# Nanobody variants against a DprA winged helix domain-containing protein

The target, a DprA winged helix domain-containing protein from Nitrospirota: MNIRQDERDDASMSNRRLLELLRERGPQTLDHLCAISELGWSQVLLAVDRLSRTREVVLHLIGPCEYHVSLTGADR

The starting nanobody: QVQLVESGGGVVQPGRSLRLSCAASGFSFGIVQMGWYRQAPGKQRELVASIMMSSGKLNYADSVKGRFTISRDNSKNTMYLQMNSLKPEDTAVYYCATFYVESHILRLYWGQGTQVTVSS

Predicted starting complex, target first:
Amino acid sequence: MNIRQDERDDASMSNRRLLELLRERGPQTLDHLCAISELGWSQVLLAVDRLSRTREVVLHLIGPCEYHVSLTGADR
Amino acid sequence: QVQLVESGGGVVQPGRSLRLSCAASGFSFGIVQMGWYRQAPGKQRELVASIMMSSGKLNYADSVKGRFTISRDNSKNTMYLQMNSLKPEDTAVYYCATFYVESHILRLYWGQGTQVTVSS
């Protein structure tokens, strides 16, 4: 495993930050998550990948080529 | 099933160019992002370049800005990485990767990788 220790800590922090944003602001597009978070593109997408696989967030198609990310159970 | 197939790697002299291709197949849904990553011996895999499909926004690693260009053929599910002014430090295995949504889940898929070696 070539992952640095601080990168593992960043993954946990990235997950928490995205969940907090979604609780505070409701559903967001992937583009907006990158714009309003302090995370880079890679961290946002990796966090959404992790969180959607654990069913903490879900993605819904909302228009041509646009997806919303929302908290599971509060999704719409 | 999603499949990503890279091609175009090889051995070249410094200052030369290579073009990598990534053919993607097996998608039933829209791709969210496609990109290229690389891993040099003894180093971590790092992002090289990516395209966000919704906006067309491009991202590049600082080390390749001005030298590499990522692009996509809209008529095919094929992504390219044009690598100009290659340096020995660009030597790595290059991986195609994609994020796409399947059943409300964002998934990351990797290709098998293609070797790029820049040496005199």

The site is largely helical, with an adjoining strand surface. The binder's CDR1 and CDR2 cover target L30, D31, W41, L45 and Y67, while CDR3 lies along the target helix from L45 to R53 and reaches the strand residue L59. Numbering is sequential along each chain and follows no antibody scheme.

All structures and outcomes here come from computational prediction, and none has been measured. Each variant is made from the baseline, the best design so far, and its mutations carry forward only if it improves on that design.

## The helical face and the flanks of the loops

The first variant combines F29R, N59R and F99M, and is predicted to bind more weakly. In the baseline, F29 in CDR1 grazes target Y67, N59 in CDR2 rests on target W41, and F99 in CDR3 covers target L45 and L46. The variant cannot be placed reliably on the target, so its contacts are unknown and no single mutation can be blamed.

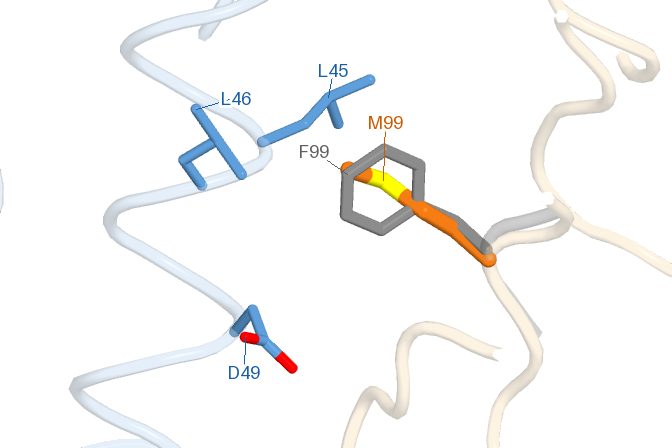
F99M is shown with target L45, L46 and D49, with the old side chain in gray, the new one in orange and target residues in blue. Throughout, dashed lines are the polar contacts of just the one model drawn; some don't hold up in repeat predictions, and the text doesn't count them.

Together, I31V, M34T and L108V leave predicted binding about the same. In CDR1, V31 gains a faint contact with target C65, while position 34 has no stable target contact before or after. In CDR3, the shorter V108 still brushes target D49 but no longer reaches L46. These marginal contacts fit the neutral outcome.

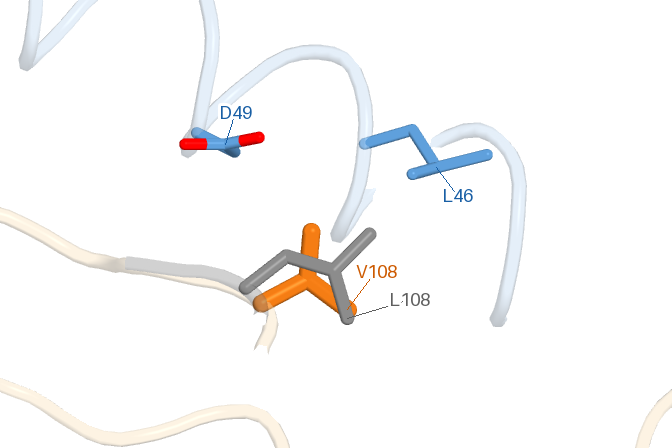
L108V is shown beside target L46 and D49.

With Y100R alone, the nanobody is predicted to bind more tightly, and this variant becomes the baseline. Neither tyrosine nor arginine at this CDR3 position holds a lasting contact with the target, so the contacts do not explain the gain. An effect on loop conformation or longer-range electrostatics is possible.

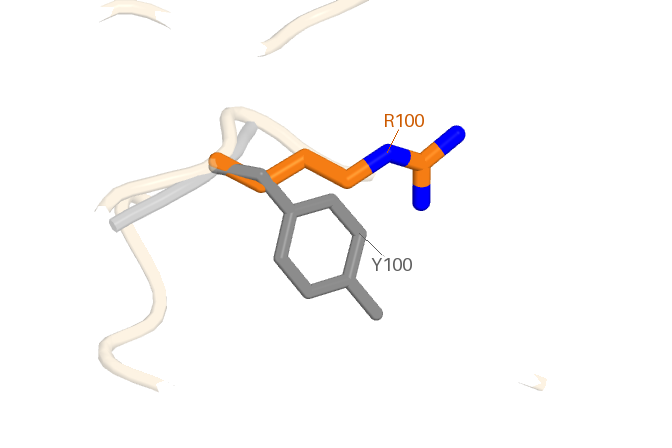
Y100R is shown with no target residue close enough to draw.

I105T, further along CDR3, makes no appreciable difference to predicted binding. Isoleucine lies against target S52, R53 and R55, and threonine keeps S52 and R53. A smaller, more polar side chain appears adequate here, and the R55 contact seems dispensable.

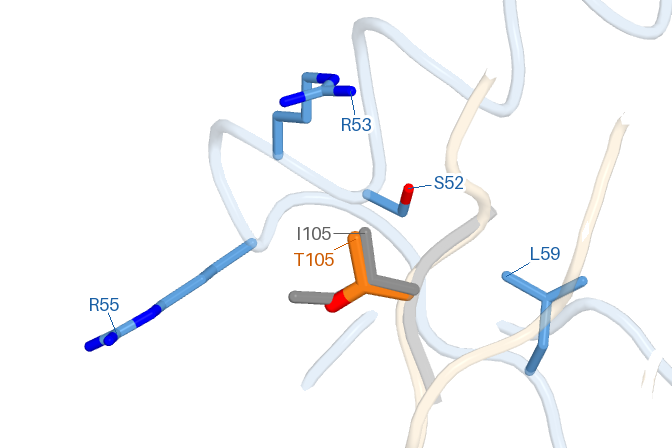
I105T is shown with target S52, R53, R55 and L59.

## Around target W41 and R53

Q33P, in CDR1, is predicted to bind far more weakly. The glutamine sits against target W41 and L45, whereas the proline variant has no dependable modelled placement. Proline restricts the backbone and removes its amide hydrogen, so a distorted loop base is a plausible cause.

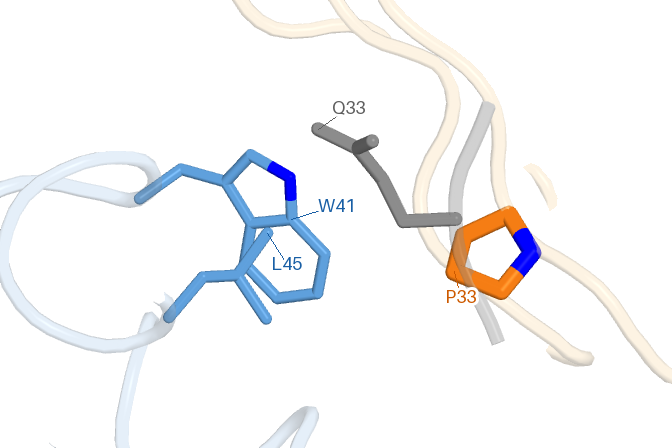
Q33P is shown beside target W41 and L45.

Pairing Q33E with M53L gives a design predicted to bind more tightly, and both mutations enter the baseline. E33 keeps the contact with target L45 but loses W41, and L53 in CDR2 rests on target C65 as methionine did. No new contact accounts for the improvement, and the contributions of the two mutations cannot be separated.

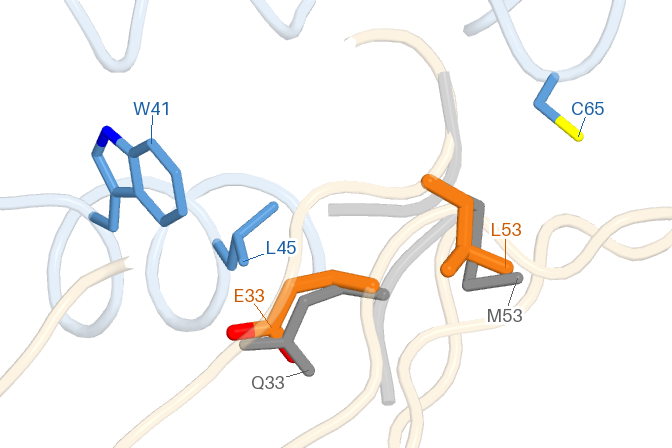
Q33E and M53L are shown with target W41, L45 and C65.

Predicted binding is essentially unchanged by L58P with I105R. Binder position 58 only skims target W41 in either form. R105 keeps target S52, loses R53 and brings its positive charge near target R55. Elsewhere, binder S54 loses target C65, while framework Q44 and R45 gain contacts at the target's N-terminus, involving M1 and R4. These gains and losses may offset one another.

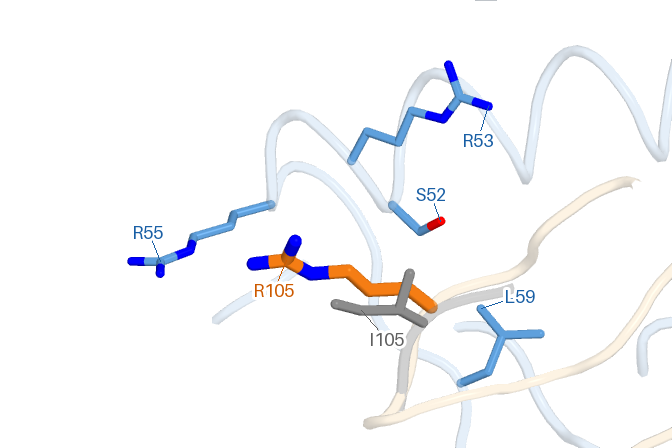
I105R is shown with target S52, R53, R55 and L59.

The single mutation M34S is predicted to make binding much weaker. Neither residue at this CDR1 position engages the target steadily, but binder M52 loses its contact with target C34. Position 34 usually points into a nanobody's core, so the effect may be on loop support. Threonine was tolerated in an earlier combination, which suggests that serine may be too small for this role.

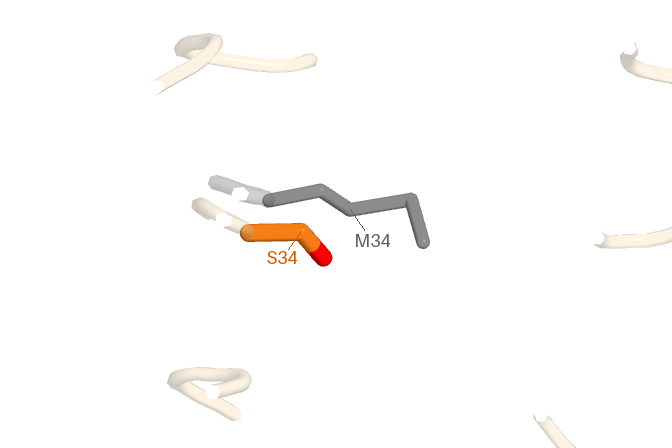
M34S is shown with no target residue within drawing range.

I105T, now made on the baseline carrying E33 and L53, again has little effect on predicted binding. Both side chains lie against target S52 and R53, which supports the view that this position does not need a fully hydrophobic residue.

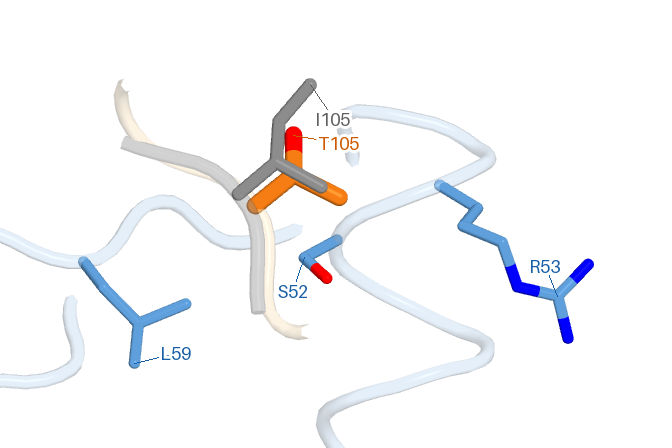
I105T is shown beside target S52, R53 and L59.

## The CDR2 patch and the strand edge

A CDR2 variant carrying M52E, K57N and N59F is predicted to bind far more weakly. Binder M52 fits against target D31, C34 and W41, whereas E52 gives up that packing and places a negative charge near D31. N57 and F59 also lose the contacts their predecessors make with target W41. Charge repulsion and an uncovered tryptophan could both contribute.

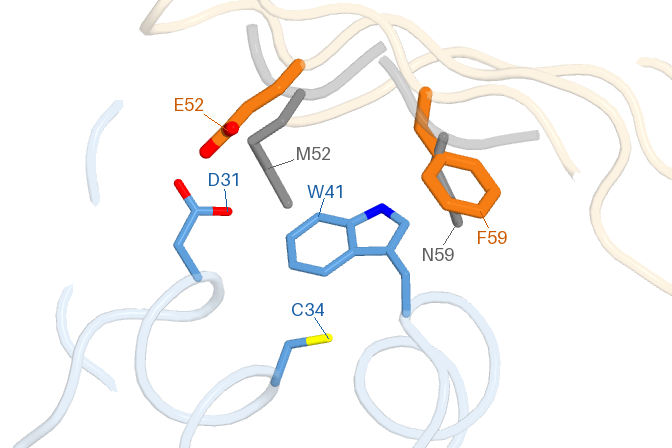
M52E and N59F are shown with target D31, C34 and W41.

G30D with S54K weakens predicted binding. Position 30 in CDR1 remains in slight contact with target Y67. In CDR2, K54 still lies against target C65 and E66, but exchanges serine's hydrogen bond to target D31 for one to the backbone of target P64. Binder M52 also loses target C34. Despite its complementary charge, lysine may be too long to replace serine at D31.

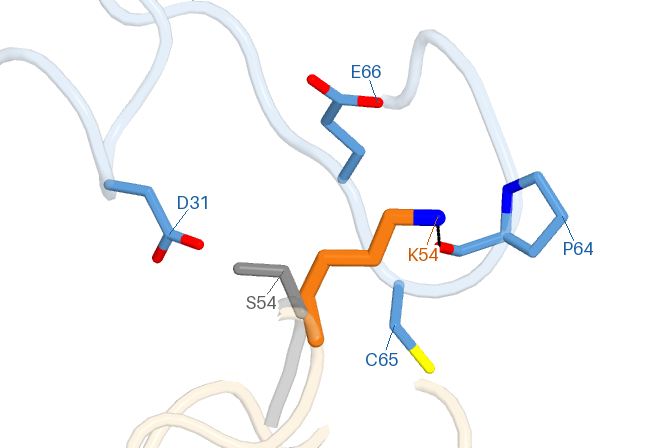
S54K is shown with target D31, P64, C65 and E66.

The I31Y variant is predicted to bind about as tightly as the baseline. Tyrosine, like isoleucine, only grazes target C65. Together with the earlier valine, this suggests that the position lies at the rim of the interface, where side-chain size matters little.

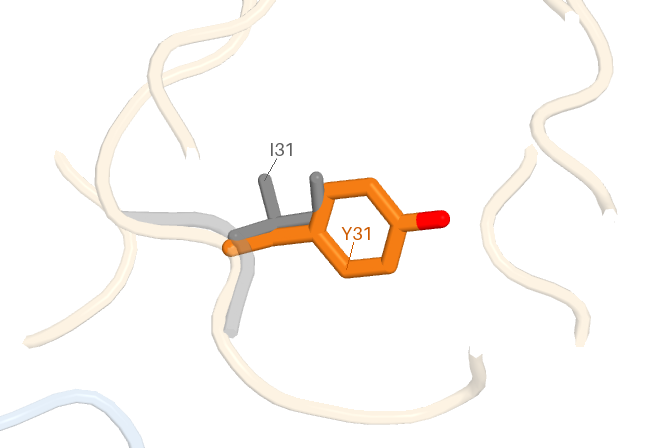
I31Y is shown with no target residue near enough to include.

When G30W, S54K and I105W are combined, predicted binding is far weaker. W30 lightly touches target C65 and Y67. K54 loses the hydrogen bond to target D31 and only skims P64 and C65, while W105 lies on target S52 and R55 in place of S52 and R53. The whole binder shifts, separating its V32 from target Y67 and its M52 from target C34. The combined bulk may prevent the original fit.

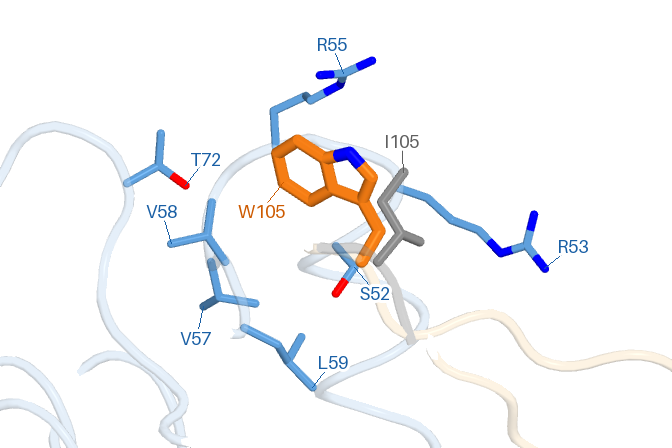
I105W is shown with target S52, R53, R55, V57, V58, L59 and T72.

The variant with G30Y, N59I and H104Y is predicted to bind more weakly. Y30 remains marginal at target Y67, and I59 keeps contact with target W41. In CDR3, Y104 preserves the backbone pairing with target L59 and adds packing against target V58 and H60, but lacks histidine's side-chain hydrogen bond to the L59 backbone. Binder M52 loses target C34. The added packing may not repay these losses, although no mutation is isolated.

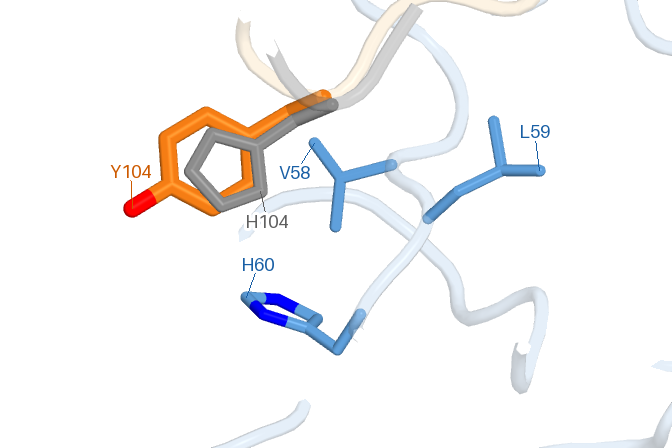
H104Y is shown beside target V58, L59 and H60.

## The central helix and the nanobody framework

E33G, L53M and L108V together are predicted to tighten binding, and this variant becomes the baseline. G33 gives up target L45 and only brushes W41, the restored M53 has no stable target contact, and the V108 backbone forms a hydrogen bond to target D49.

Packing around target W41 is rearranged: binder L47 and S50 take over from K57 and N59. Framework Y37 also meets target S42, while binder M52 loses target C34. Removing the side chain at position 33 may let the helix settle against the framework. That remains an inference, since the mutations come together, and L108V was earlier part of a neutral variant.

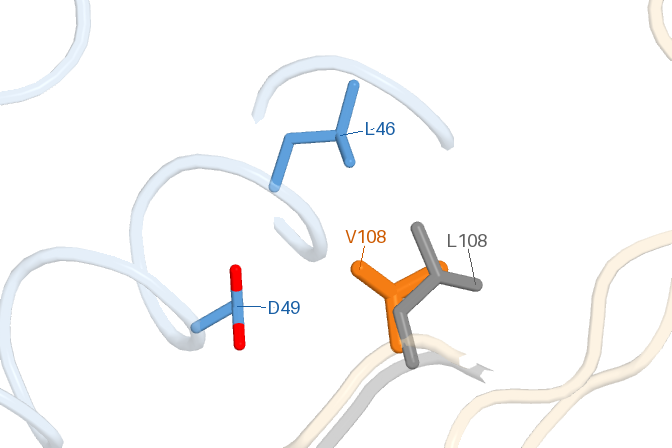
L108V is shown with target L46 and D49.

F99M, this time alone, is predicted to bind much more weakly. Phenylalanine spans target W41, L45 and L46, whereas methionine misses L46. Binder M52 also loses target L30 and binder L106 loses target L45, and new packing of V108 on target D49 does not compensate. The broad, rigid ring probably seats this hydrophobic face better than a flexible chain can.

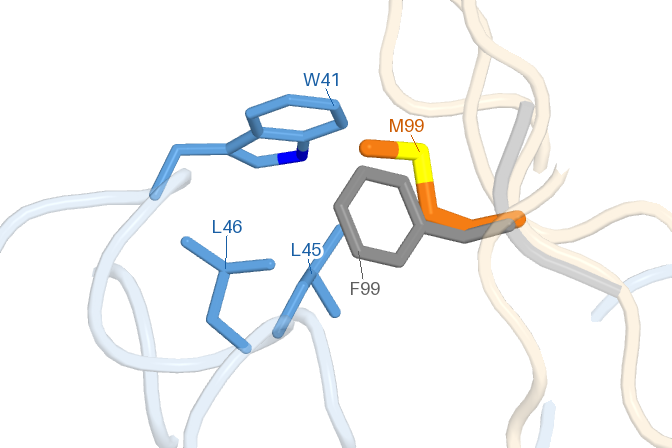
F99M is shown with target W41, L45 and L46.

Combining V32I, S54E and L106W yields far weaker predicted binding. In the baseline, V32 rests on target L30 and Y67, S54 hydrogen-bonds to target D31, and L106 sits among target L45, V48 and L59. No reliable arrangement emerges for the variant. Tryptophan could overfill the leucine's pocket and glutamate could repel D31, but there are no modelled contacts to confirm either idea.

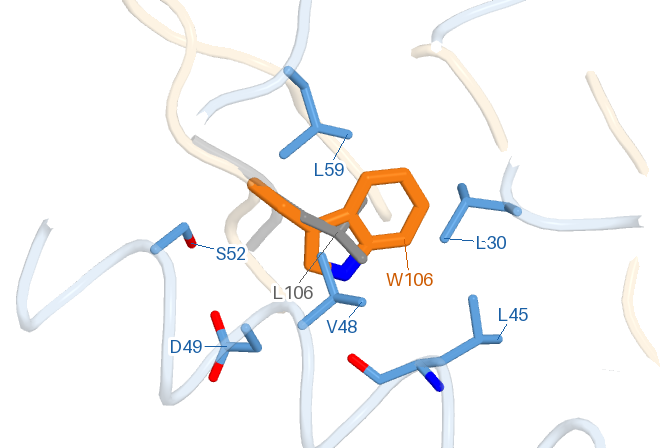
L106W is shown with target L30, L45, V48, D49, S52 and L59.

With G33Y and S50V, the nanobody is predicted to bind more weakly. Y33 reaches target L30, W41 and L45 and hydrogen-bonds to D31, while V50 in CDR2 stays on target W41. Binder Q44, N59 and L106 gain contacts with target D10, W41 and L30, respectively. However, binder Y37 loses its hydrogen bond to target S42, and binder M52 loses target L30 and D31. The new contacts may displace more useful ones.

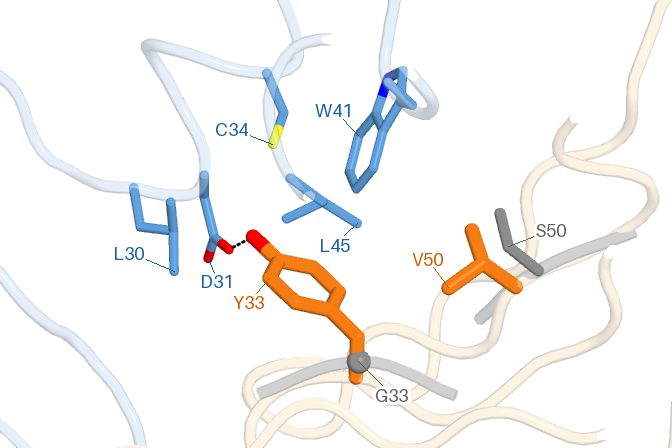
G33Y and S50V are shown with target L30, D31, C34, W41 and L45.

## The interface as a whole

The best design overall is the baseline established by E33G, L53M and L108V: QVQLVESGGGVVQPGRSLRLSCAASGFSFGIVGMGWYRQAPGKQRELVASIMMSSGKLNYADSVKGRFTISRDNSKNTMYLQMNSLKPEDTAVYYCATFRVESHILRVYWGQGTQVTVSS

It differs from the start by Q33G, Y100R and L108V, with position 53 back at methionine. It is predicted to bind far more tightly than the starting nanobody, and its interface is modelled with confidence.

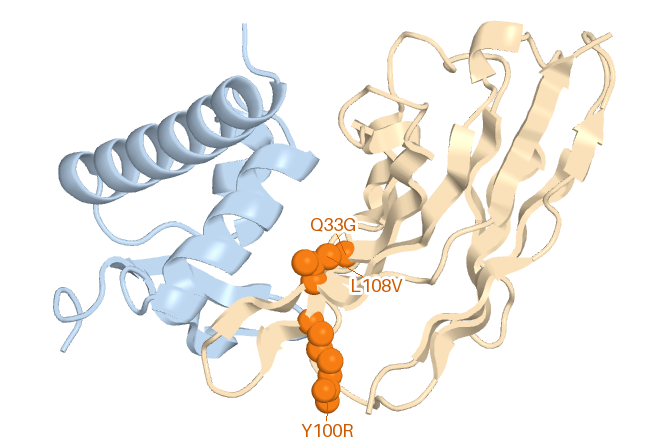
The final complex is shown with the target in pale blue, the binder in pale orange and the side chains that differ from the start as orange spheres.

The predictions favor a binder that covers the target's hydrophobic helical face with well-fitted side chains. The clearest case is an aromatic ring at binder position 99, across target W41, L45 and L46. Medium-sized nonpolar residues surround it: L106 among target L45, V48 and L59, V32 and V101 at target Y67, and M52 over target L30 and W41. Glycine at position 33 accompanies the preferred arrangement, in which binder Y37, L47 and S50 meet target W41 and S42.

The favored polar contacts are binder S54 to target D31, Y37 to target S42, H104 to the backbone of target L59, and the backbones of L106 and V108 to target S52 and D49. Arginine is preferred over tyrosine at binder position 100 despite making no steady contact, while positions 31 and 105 tolerate several side chains.

The predictions argue directly against proline at binder position 33, serine at 34 and methionine at 99. With less certainty, because the mutations come in groups, they also disfavor acidic residues at 52 or 54 near target D31, lysine at 54, and large aromatic residues at 33 or 106.